Interviewer: The target is an unannotated protein from a freshwater metagenome, possibly just one domain of it.

Target sequence: MIKNGIATYPVLGVSIDMKYEGDGALISKSDKAILPGGPAALAGLKGGDIITKFEGRTINSAEELIVAIRAKSVGDKAVLTYIRNGVTSTATVTLQAGK

Starting antibody Fv, numbered sequentially along each chain: VH: EVQLVESGGGLVQPGGSLRLSCAASGFTFKFYVVHWVRQAPGKGLEWIGEIDSFDGTTNVHEKFKDRFTISVDKAKNSAYLQMNSLRAEDTAVYYCTRNGEIDLYPNFLAVWGQGTLVTVSS VL: DIQLTQSPSSLSASVGDRVTITCRASESIDDDGVNNLQWYQQKPGKAPKLLIYAASYLESGVPSRFSGSGSGTDFTLTISSLQPEDFATYYCQQNGEYSTFGQGTKLEIK

Modelled complex:
């Protein structure tokens, strides 16, 4: 639900490692990197996953992932591709309000 | 080292104006949400408002929105609190603070400045 | 605004005691199973320090004697064995349309 506040924007519910220099967007390697009950948690994402696509768009950096998420709406479903231990997988998330 | 430093506090007369600055180092504001929180002497914390640095969108508590404005200057890596029509009850230490990891907890206040004192006195 | 009421407003305790502080919200802050209720510690003359986020998750670098629990309207901060450095004021915070803080709980070591 969108409230009348201004800081309501779509989130994936992850901590992104802004210092990672490889291709993709690295979710920080901590269990604290995943918002409890949030979109990423419900979709089974974990710290250390590298997001490489979001809604069919290739993600080459943390900034690209942030921009791609911000282009969606709260409540939208989004398909993402991630690498975990060298294995590529997909997940579907339902974006939540970032409050 | 991630750090926020407030400046611009001081003594001002009732009805006056003051602009507080919040300079960031060790990170850039580009995707963070910056909040302003104040604390009157001997009192609790009071949230003033926030700005989403990504798009410049602000949310200022109704109590303050007619007198206080929050802005960010990405080029200077700084946020600002413009305070107008100041009153004695605005006397407080003013903190800027930033949320934690991007796209996770936009409203939990993980990084705080040291605060800057504003005294409104005739 | 969602009002947060902390109990007690102040307390004295001894080193080694288990201390419990409560925070009650005027309406539920549960948002699809996520309870965005934070706890902060503030020492005299210092800025607040984040201890607990999302009701129960310990911020990095915070000692494990601190824990948080609760959901909906009722939340608790617990210090399992009080240390001399835990002498401070504690605030809860919620993230509704506007962010609000509880009035604070002053913890004095006896």
């Amino acid at each position: 639900m969108i409230k009348n506040g201004i800081a309501t924007y779509p989130v994936l519910g992850v901590s992104i490692d802004m210092k990672y220099e490889g291709d993709g967007a690295l979710i920080s390697k901590s269990d604290k990197a995943i918002l409890p009950g949030g979109p990423a948690a419900l979709a089974g994402l974990k710290g250390g996953d590298i997001i490489t696509k979001f809604e069919g768009r290739t993600i080459n950096s943390a900034e690209e992932l942030i921009v791609a998420i911000r282009a969606k709406s709260v409540g939208d479903k989004a398909v993402l591709t991630y690498i975990r231990n060298g294995v590529t997988s997909t997940a579907t998330v339902t974006l939540q309000a970032g409050k | 080292e991630v750090q926020l430093v407030e400046s611009g506090g001081g003594l001002v007369q009732p009805g006056g104006s003051l602009r507080l600055s919040c300079a960031a180092s060790g990170f850039t504001f580009k995707f963070y949400v910056v909040h302003w929180v104040r604390q009157a002497p001997g009192k609790g914390l009071e949230w003033i408002g926030e700005i989403d640095s990504f798009d410049g969108t602000t949310n200022v508590h109704e109590k303050f929105k007619d007198r206080f404005t929050i802005s960010v200057d990405k080029a200077k890596n700084s946020a600002y609190l413009q305070m107008n029509s100041l009153r004695a009850e605005d006397t407080a230490v003013y903190y800027c603070t930033r949320n934690g990891e991007i796209d996770l907890y936009p409203n939990f206040l993980a990084v705080w400045g040291q605060g800057t004192l504003v005294t409104v006195s005739s | 605004d969602i009002q947060l009421t902390q109990s007690p407003s102040s307390l004295s305790a001894s080193v080694g005691d288990r201390v419990t502080i409560t925070c009650r919200a005027s309406e539920s802050i549960d948002d699809d199973g996520v309870n965005n209720l934070q706890w902060y510690q503030q020492k005299p003359g210092k800025a607040p320090k984040l201890l607990i986020y999302a009701a129960s998750y310990l911020e990095s670098g915070v000692p494990s004697r601190f824990s948080g629990s609760g959901s909906g309207t009722d939340f608790t901060l617990t210090i399992s064995s009080l240390q001399p450095e835990d002498f401070a004021t504690y605030y809860c915070q919620q993230n509704g349309e506007y962010s609000t803080f509880g009035q604070g709980t002053k913890l004095e070591i006896k």

Every structure and change in binding here is predicted, not measured.

The first candidate has methionine in place of VH Leu104 and phenylalanine in place of VH Pro106, both in CDR-H3. What happens?

Designer: Predicted binding is about the same, so the starting design remains the current lead. VH Met104 gives up the target's Leu35 but gains a backbone hydrogen bond to its Lys99. VH Phe106 loses proline's contacts with the target's Tyr9 and Gly98. Gains and losses may cancel.

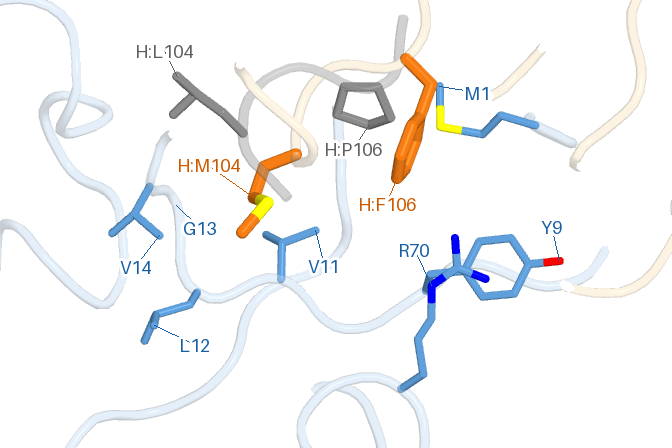
VH Leu104 to methionine and Pro106 to phenylalanine near target Tyr9, Gly13 and Val14, with old side chains gray, new ones orange and target residues blue. Throughout, dashed lines are the polar contacts of just the one model drawn; the discussion ignores those that don't recur across predictions.

Interviewer: What about valine in place of VH Phe54, in CDR-H2, and lysine in place of VH Asp103?

Designer: Predicted binding is far weaker, and the model cannot place the antibody reliably. In the current lead, VH Phe54 rests against the target's helical Val67 and Arg70, while VH Asp103 hydrogen-bonds to its Leu12–Val14 backbone. Shrinking one and reversing the other's charge could each be costly.

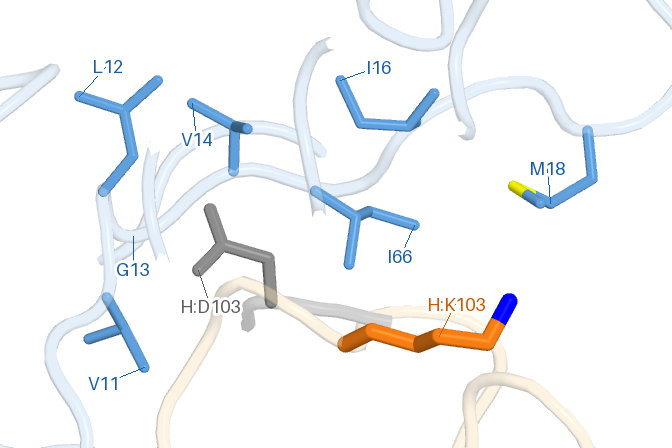
VH Asp103 to lysine, with target Val11 through Val14.

Interviewer: And serine in place of VH Leu104, with proline in place of VH Tyr105?

Designer: That candidate is predicted to bind more weakly. VH Pro105 still meets the target's Leu35, but VH Ser104 trades leucine's contacts with target Gly13, Val14 and Leu35 for a backbone hydrogen bond to Tyr9. Lost nonpolar contact may matter, as may proline's stiffening of the loop.

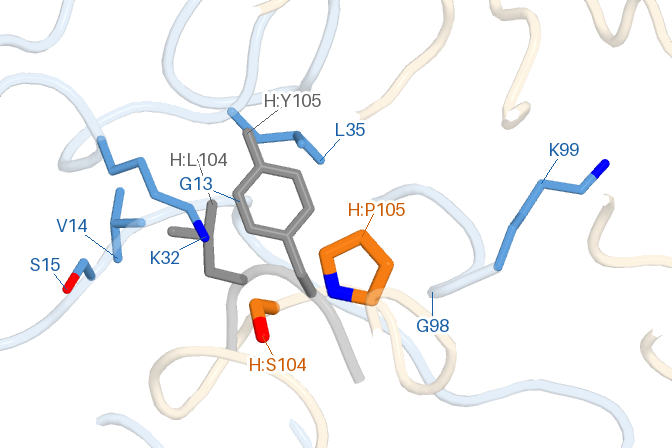
VH Leu104 to serine and Tyr105 to proline, with target Gly13, Val14, Leu35 and Lys99.

Interviewer: How about tryptophan in place of VH Glu101 and tyrosine in place of VL Leu58, in CDR-L2?

Designer: Predicted affinity is lower. VH Trp101 reaches the target's Lys32 and Ala33 but lacks glutamate's hydrogen bond to its Ser15. The VL swap preserves a backbone bond to target Lys32. Elsewhere, contacts with the target's Val67 and Tyr9 slip, perhaps because the added bulk nudges the binder.

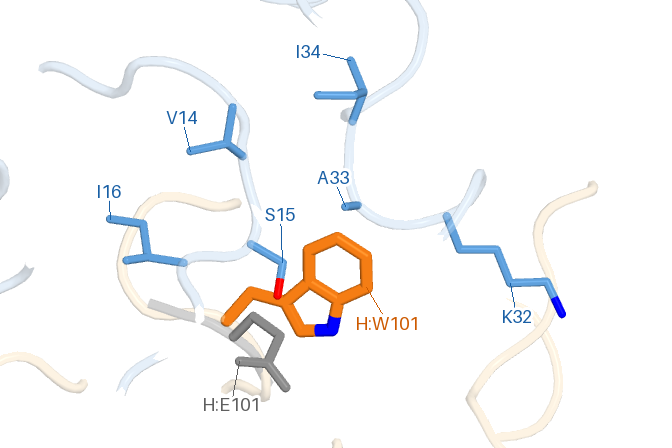
VH Glu101 to tryptophan, with target Ser15, Lys32 and Ala33.

Interviewer: What of leucine in place of VH Phe31, in CDR-H1, and phenylalanine in place of VH Leu104?

Designer: Predicted affinity is essentially unchanged. VH Leu31 keeps the target's Glu63 and Ile66 while losing its Met18, and VH Phe104 makes no lasting contact. The contacts don't explain why those losses are tolerated.

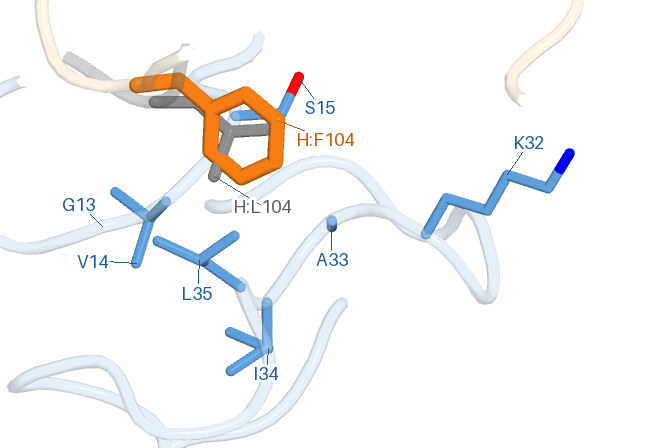
VH Leu104 to phenylalanine, with target Gly13, Val14 and Leu35.

Interviewer: Suppose we put leucine in place of VH Glu101 and methionine in place of VL Tyr57?

Designer: By the model, it is about as likely to bind. VH Leu101 exchanges the hydrogen bond to the target's Ser15 for nonpolar contact with its Met18, so that bond looks dispensable. VL Met57 retains target Pro36 and adds Lys32.

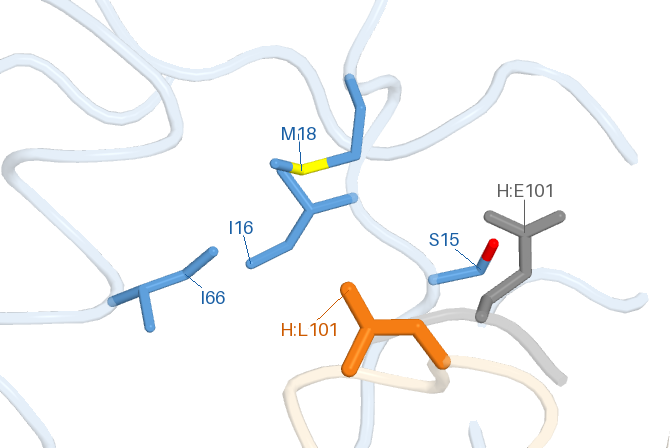
VH Glu101 to leucine, with target Ser15 and Met18.

Interviewer: Next is valine in place of VH Ile102, with asparagine in place of VL Asp31, in CDR-L1.

Designer: Predicted binding is far stronger, and this becomes the current lead. VH Val102 lets go of the target's Met18, keeps Ile66 and gains a backbone hydrogen bond to Tyr9. VL Asn31 only grazes the target's Lys99, which the aspartate did not contact, but VL Asp32 now forms a salt bridge there and VL Val34 leans against it. A smaller side chain may seat CDR-H3 better, though either swap could be responsible.

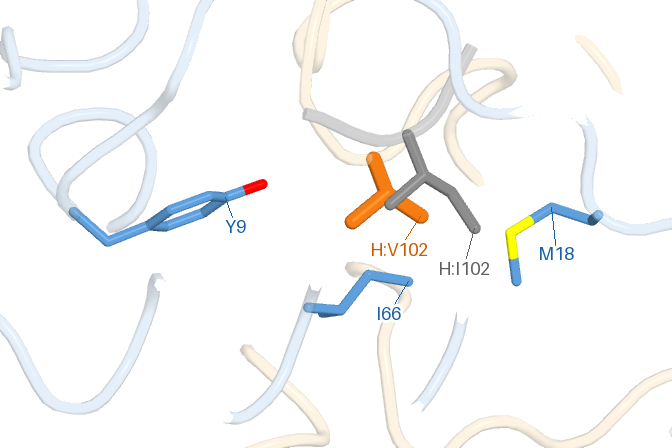
VH Ile102 to valine, with target Tyr9, Met18 and Ile66.

Interviewer: What about methionine in place of VH Leu104, now with leucine in place of VH Phe108?

Designer: Predicted affinity is higher, making this the current lead. VH Met104 keeps leucine's contacts with the target's Val14, Ser15, Ala33 and Leu35, adds Gly13 and Ile34, and shifts its backbone bond from Val14 to Lys99. The VL Asp32 salt bridge goes, and neither residue at VH 108 holds the target. Flexible methionine may fit these loops well, but it brought no gain alongside VH Phe106, so context probably matters.

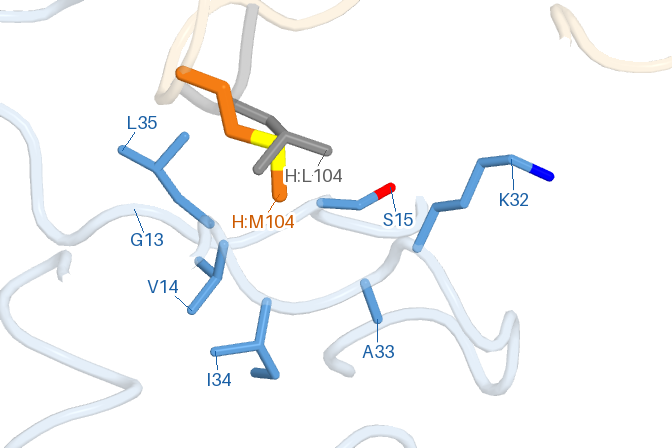
VH Leu104 to methionine, with target Gly13, Val14, Ser15, Ala33, Ile34 and Leu35.

Interviewer: And proline in place of VH Val102, with threonine in place of VH Asp103?

Designer: It is less likely to bind, by the model. VH Pro102 preserves valine's contacts. VH Thr103 keeps backbone pairing, but its side chain bonds only to the target's Leu12 backbone, whereas aspartate's also reached Gly13 and Val14. A carboxylate probably suits that run of backbone amides better than a hydroxyl.

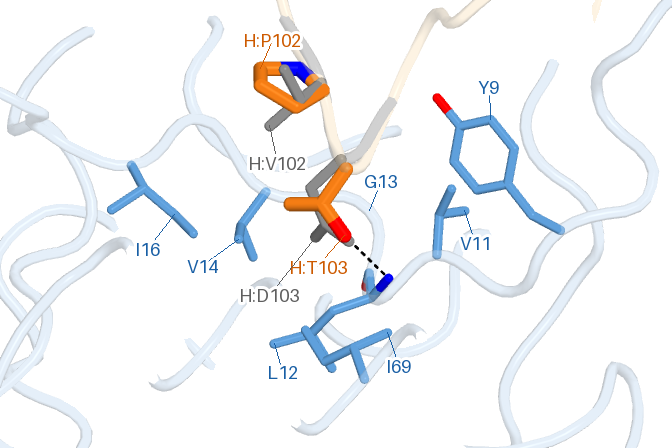
VH Val102 to proline and Asp103 to threonine, with target Tyr9 and Val11 through Val14.

Interviewer: How about isoleucine in place of VH Phe31 and histidine in place of VH Asn107?

Designer: This one is predicted to bind more tightly and takes over as the current lead. VH His107 lies against the target's Ala7 and hydrogen-bonds to its backbone, where asparagine merely brushed past. VH Ile31 keeps target Glu63 and Ile66 but drops Val67. New hydrogen bonds also join VH Thr28 to target Glu63 and VH Asn99 to target Tyr9. Both ends of the interface gain polar contacts, so the credit may be shared.

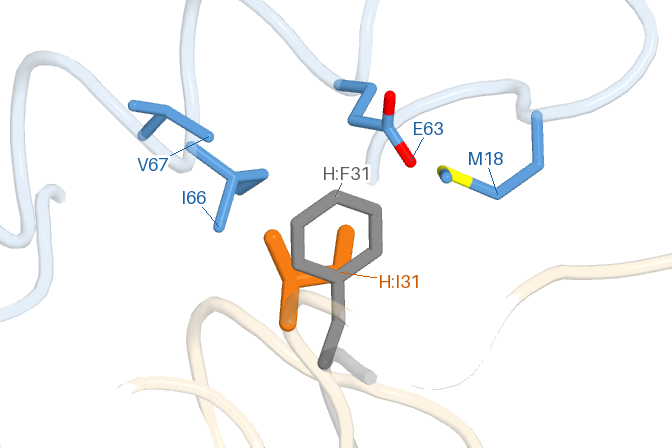
VH Phe31 to isoleucine, with target Glu63, Ile66 and Val67.

Interviewer: What happens with arginine in place of VH Asn99 and glutamate in place of VH Asp103?

Designer: Predicted affinity is much lower. VH Arg99 loses the hydrogen bond to the target's Tyr9, as does the backbone of VH Val102. VH Glu103 keeps the charge but loses the side-chain bonds to the target's Gly13 and Val14 backbone, suggesting that length matters too.

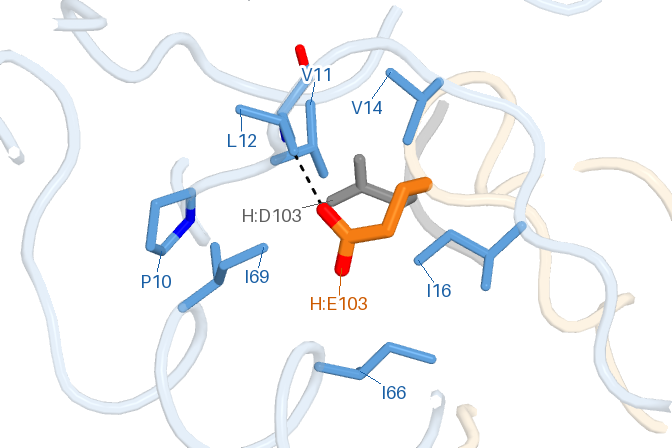
VH Asp103 to glutamate, with target Val11, Leu12, Val14 and Ile16.

Interviewer: And glutamate in place of VH Asn99, with valine in place of VL Tyr98, in CDR-L3?

Designer: Predicted binding is much weaker. VH Glu99 also loses the bond to the target's Tyr9, and VH Met104 loses its bond to target Lys99. A long, charged side chain seems ill suited to VH 99. Neither residue at VL 98 holds the target, though losing the ring could unsettle nearby loops.

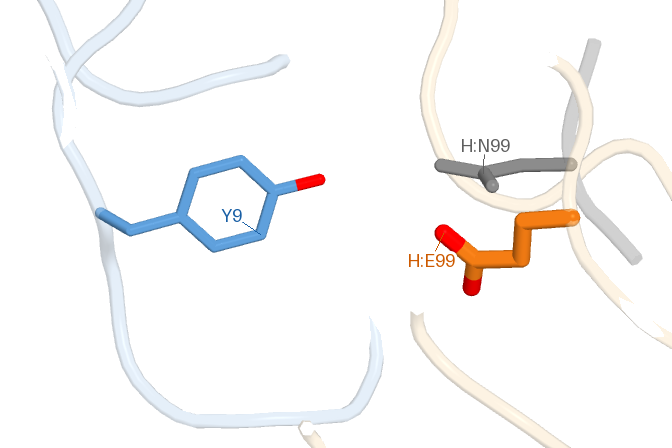
VH Asn99 to glutamate, with target Tyr9.

Interviewer: What about glycine in place of VH Val33 and tyrosine in place of VH Phe54?

Designer: The candidate is predicted to bind more weakly, and it sits differently on the target. VH Tyr54 keeps the target's Val67 but trades Arg70 for Glu63. VH Gly33 loses valine's light touch on target Tyr9, and the hydrogen bonds to that tyrosine from VH Asn99 and Val102 vanish. Either the added hydroxyl or the missing side chain could drive the shift.

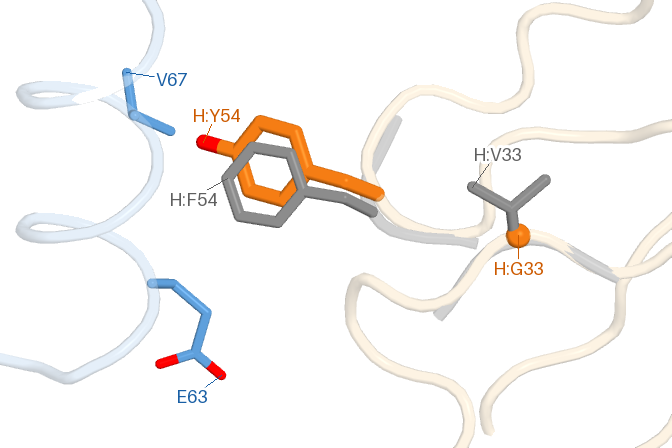
VH Val33 to glycine and Phe54 to tyrosine, with the old binder laid onto the new pose, beside target Glu63 and Val67.

Interviewer: How about aspartate in place of VH His107 and serine in place of VL Glu97?

Designer: Predicted binding holds about level, so the current lead stays. VH Asp107 loses the bond to the target's Ala7 and only skims Ile6. VL Ser97 grazes target Lys3, Asn4 and Ile6, where glutamate had no stable contact. Histidine's bond therefore seems optional.

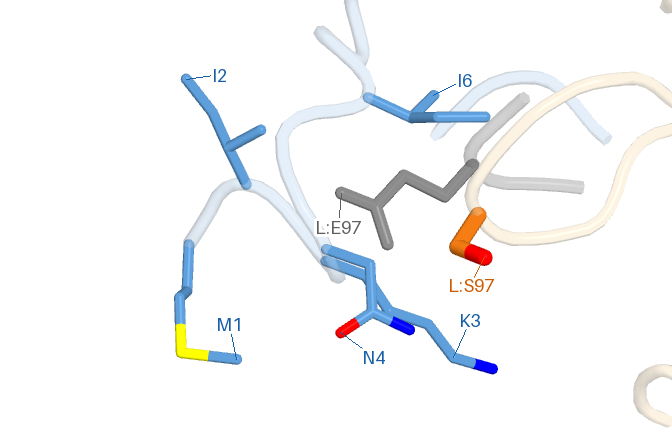
VL Glu97 to serine, with target Lys3, Asn4 and Ile6.

Interviewer: And methionine in place of VH Ile31, with tryptophan in place of VL Tyr57?

Designer: Predicted affinity is lower. VH Met31 still meets the target's Glu63 and Ile66, and VL Trp57 adds target Pro36 to Lys32. The losses lie elsewhere, including the hydrogen bonds from VH Thr28 to target Glu63 and VH His107 to target Ala7. The longer and bulkier side chains may disturb the wider fit.

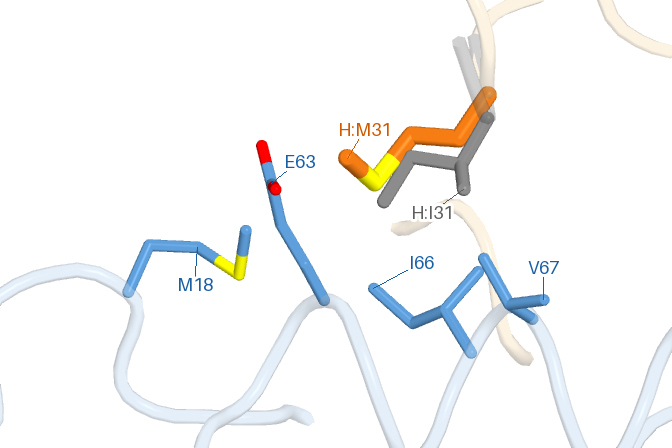
VH Ile31 to methionine, with target Glu63 and Ile66.

Interviewer: Which design comes out best?

Designer: The current lead, carrying VH Ile31, Val102, Met104, His107 and Leu108, plus VL Asn31. It is predicted to bind far more tightly than the start, with a confidently modelled interface.

Its sequence: VH: EVQLVESGGGLVQPGGSLRLSCAASGFTFKIYVVHWVRQAPGKGLEWIGEIDSFDGTTNVHEKFKDRFTISVDKAKNSAYLQMNSLRAEDTAVYYCTRNGEVDMYPHLLAVWGQGTLVTVSS VL: DIQLTQSPSSLSASVGDRVTITCRASESIDNDGVNNLQWYQQKPGKAPKLLIYAASYLESGVPSRFSGSGSGTDFTLTISSLQPEDFATYYCQQNGEYSTFGQGTKLEIK

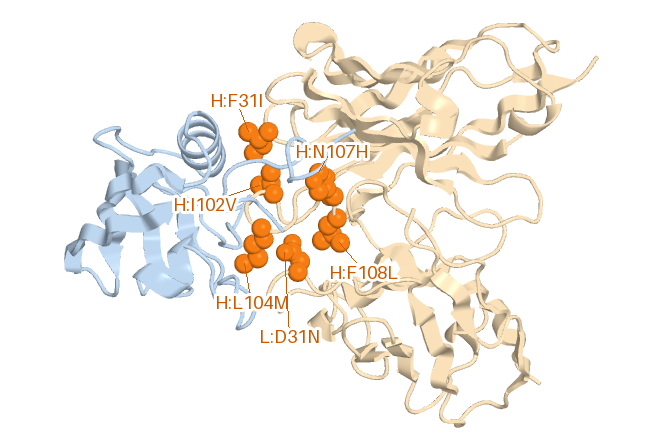
The final complex, target pale blue and binder pale orange, with side chains that differ from the start as orange spheres.

Interviewer: What does this target want from a binder?

Designer: The predictions favor a CDR-H3 fitted closely to the target's loops. That means aspartate at VH 103 for the Leu12–Val14 backbone, neutral asparagine at VH 99 for Tyr9, compact valine at VH 102 against Ile66, and flexible, nonpolar methionine at VH 104 reaching Ala33–Leu35.

On the target's helix, they favor nonpolar VH Ile31 against Ile66 and VH Phe54 against Val67 and Arg70, with salt bridges from VH Lys30 to target Glu63 and VH Asp52 to target Arg70. VH 101, VH 107 and VL 57 allow some variety, although tryptophan at VH 101 or VL 57 accompanies weaker predicted binding.

The predictions argue against replacing VH Asp103 or Phe54, putting a charge at VH 99, or shrinking VH 104 to serine. Since every swap comes paired with another, each of these preferences is an inference.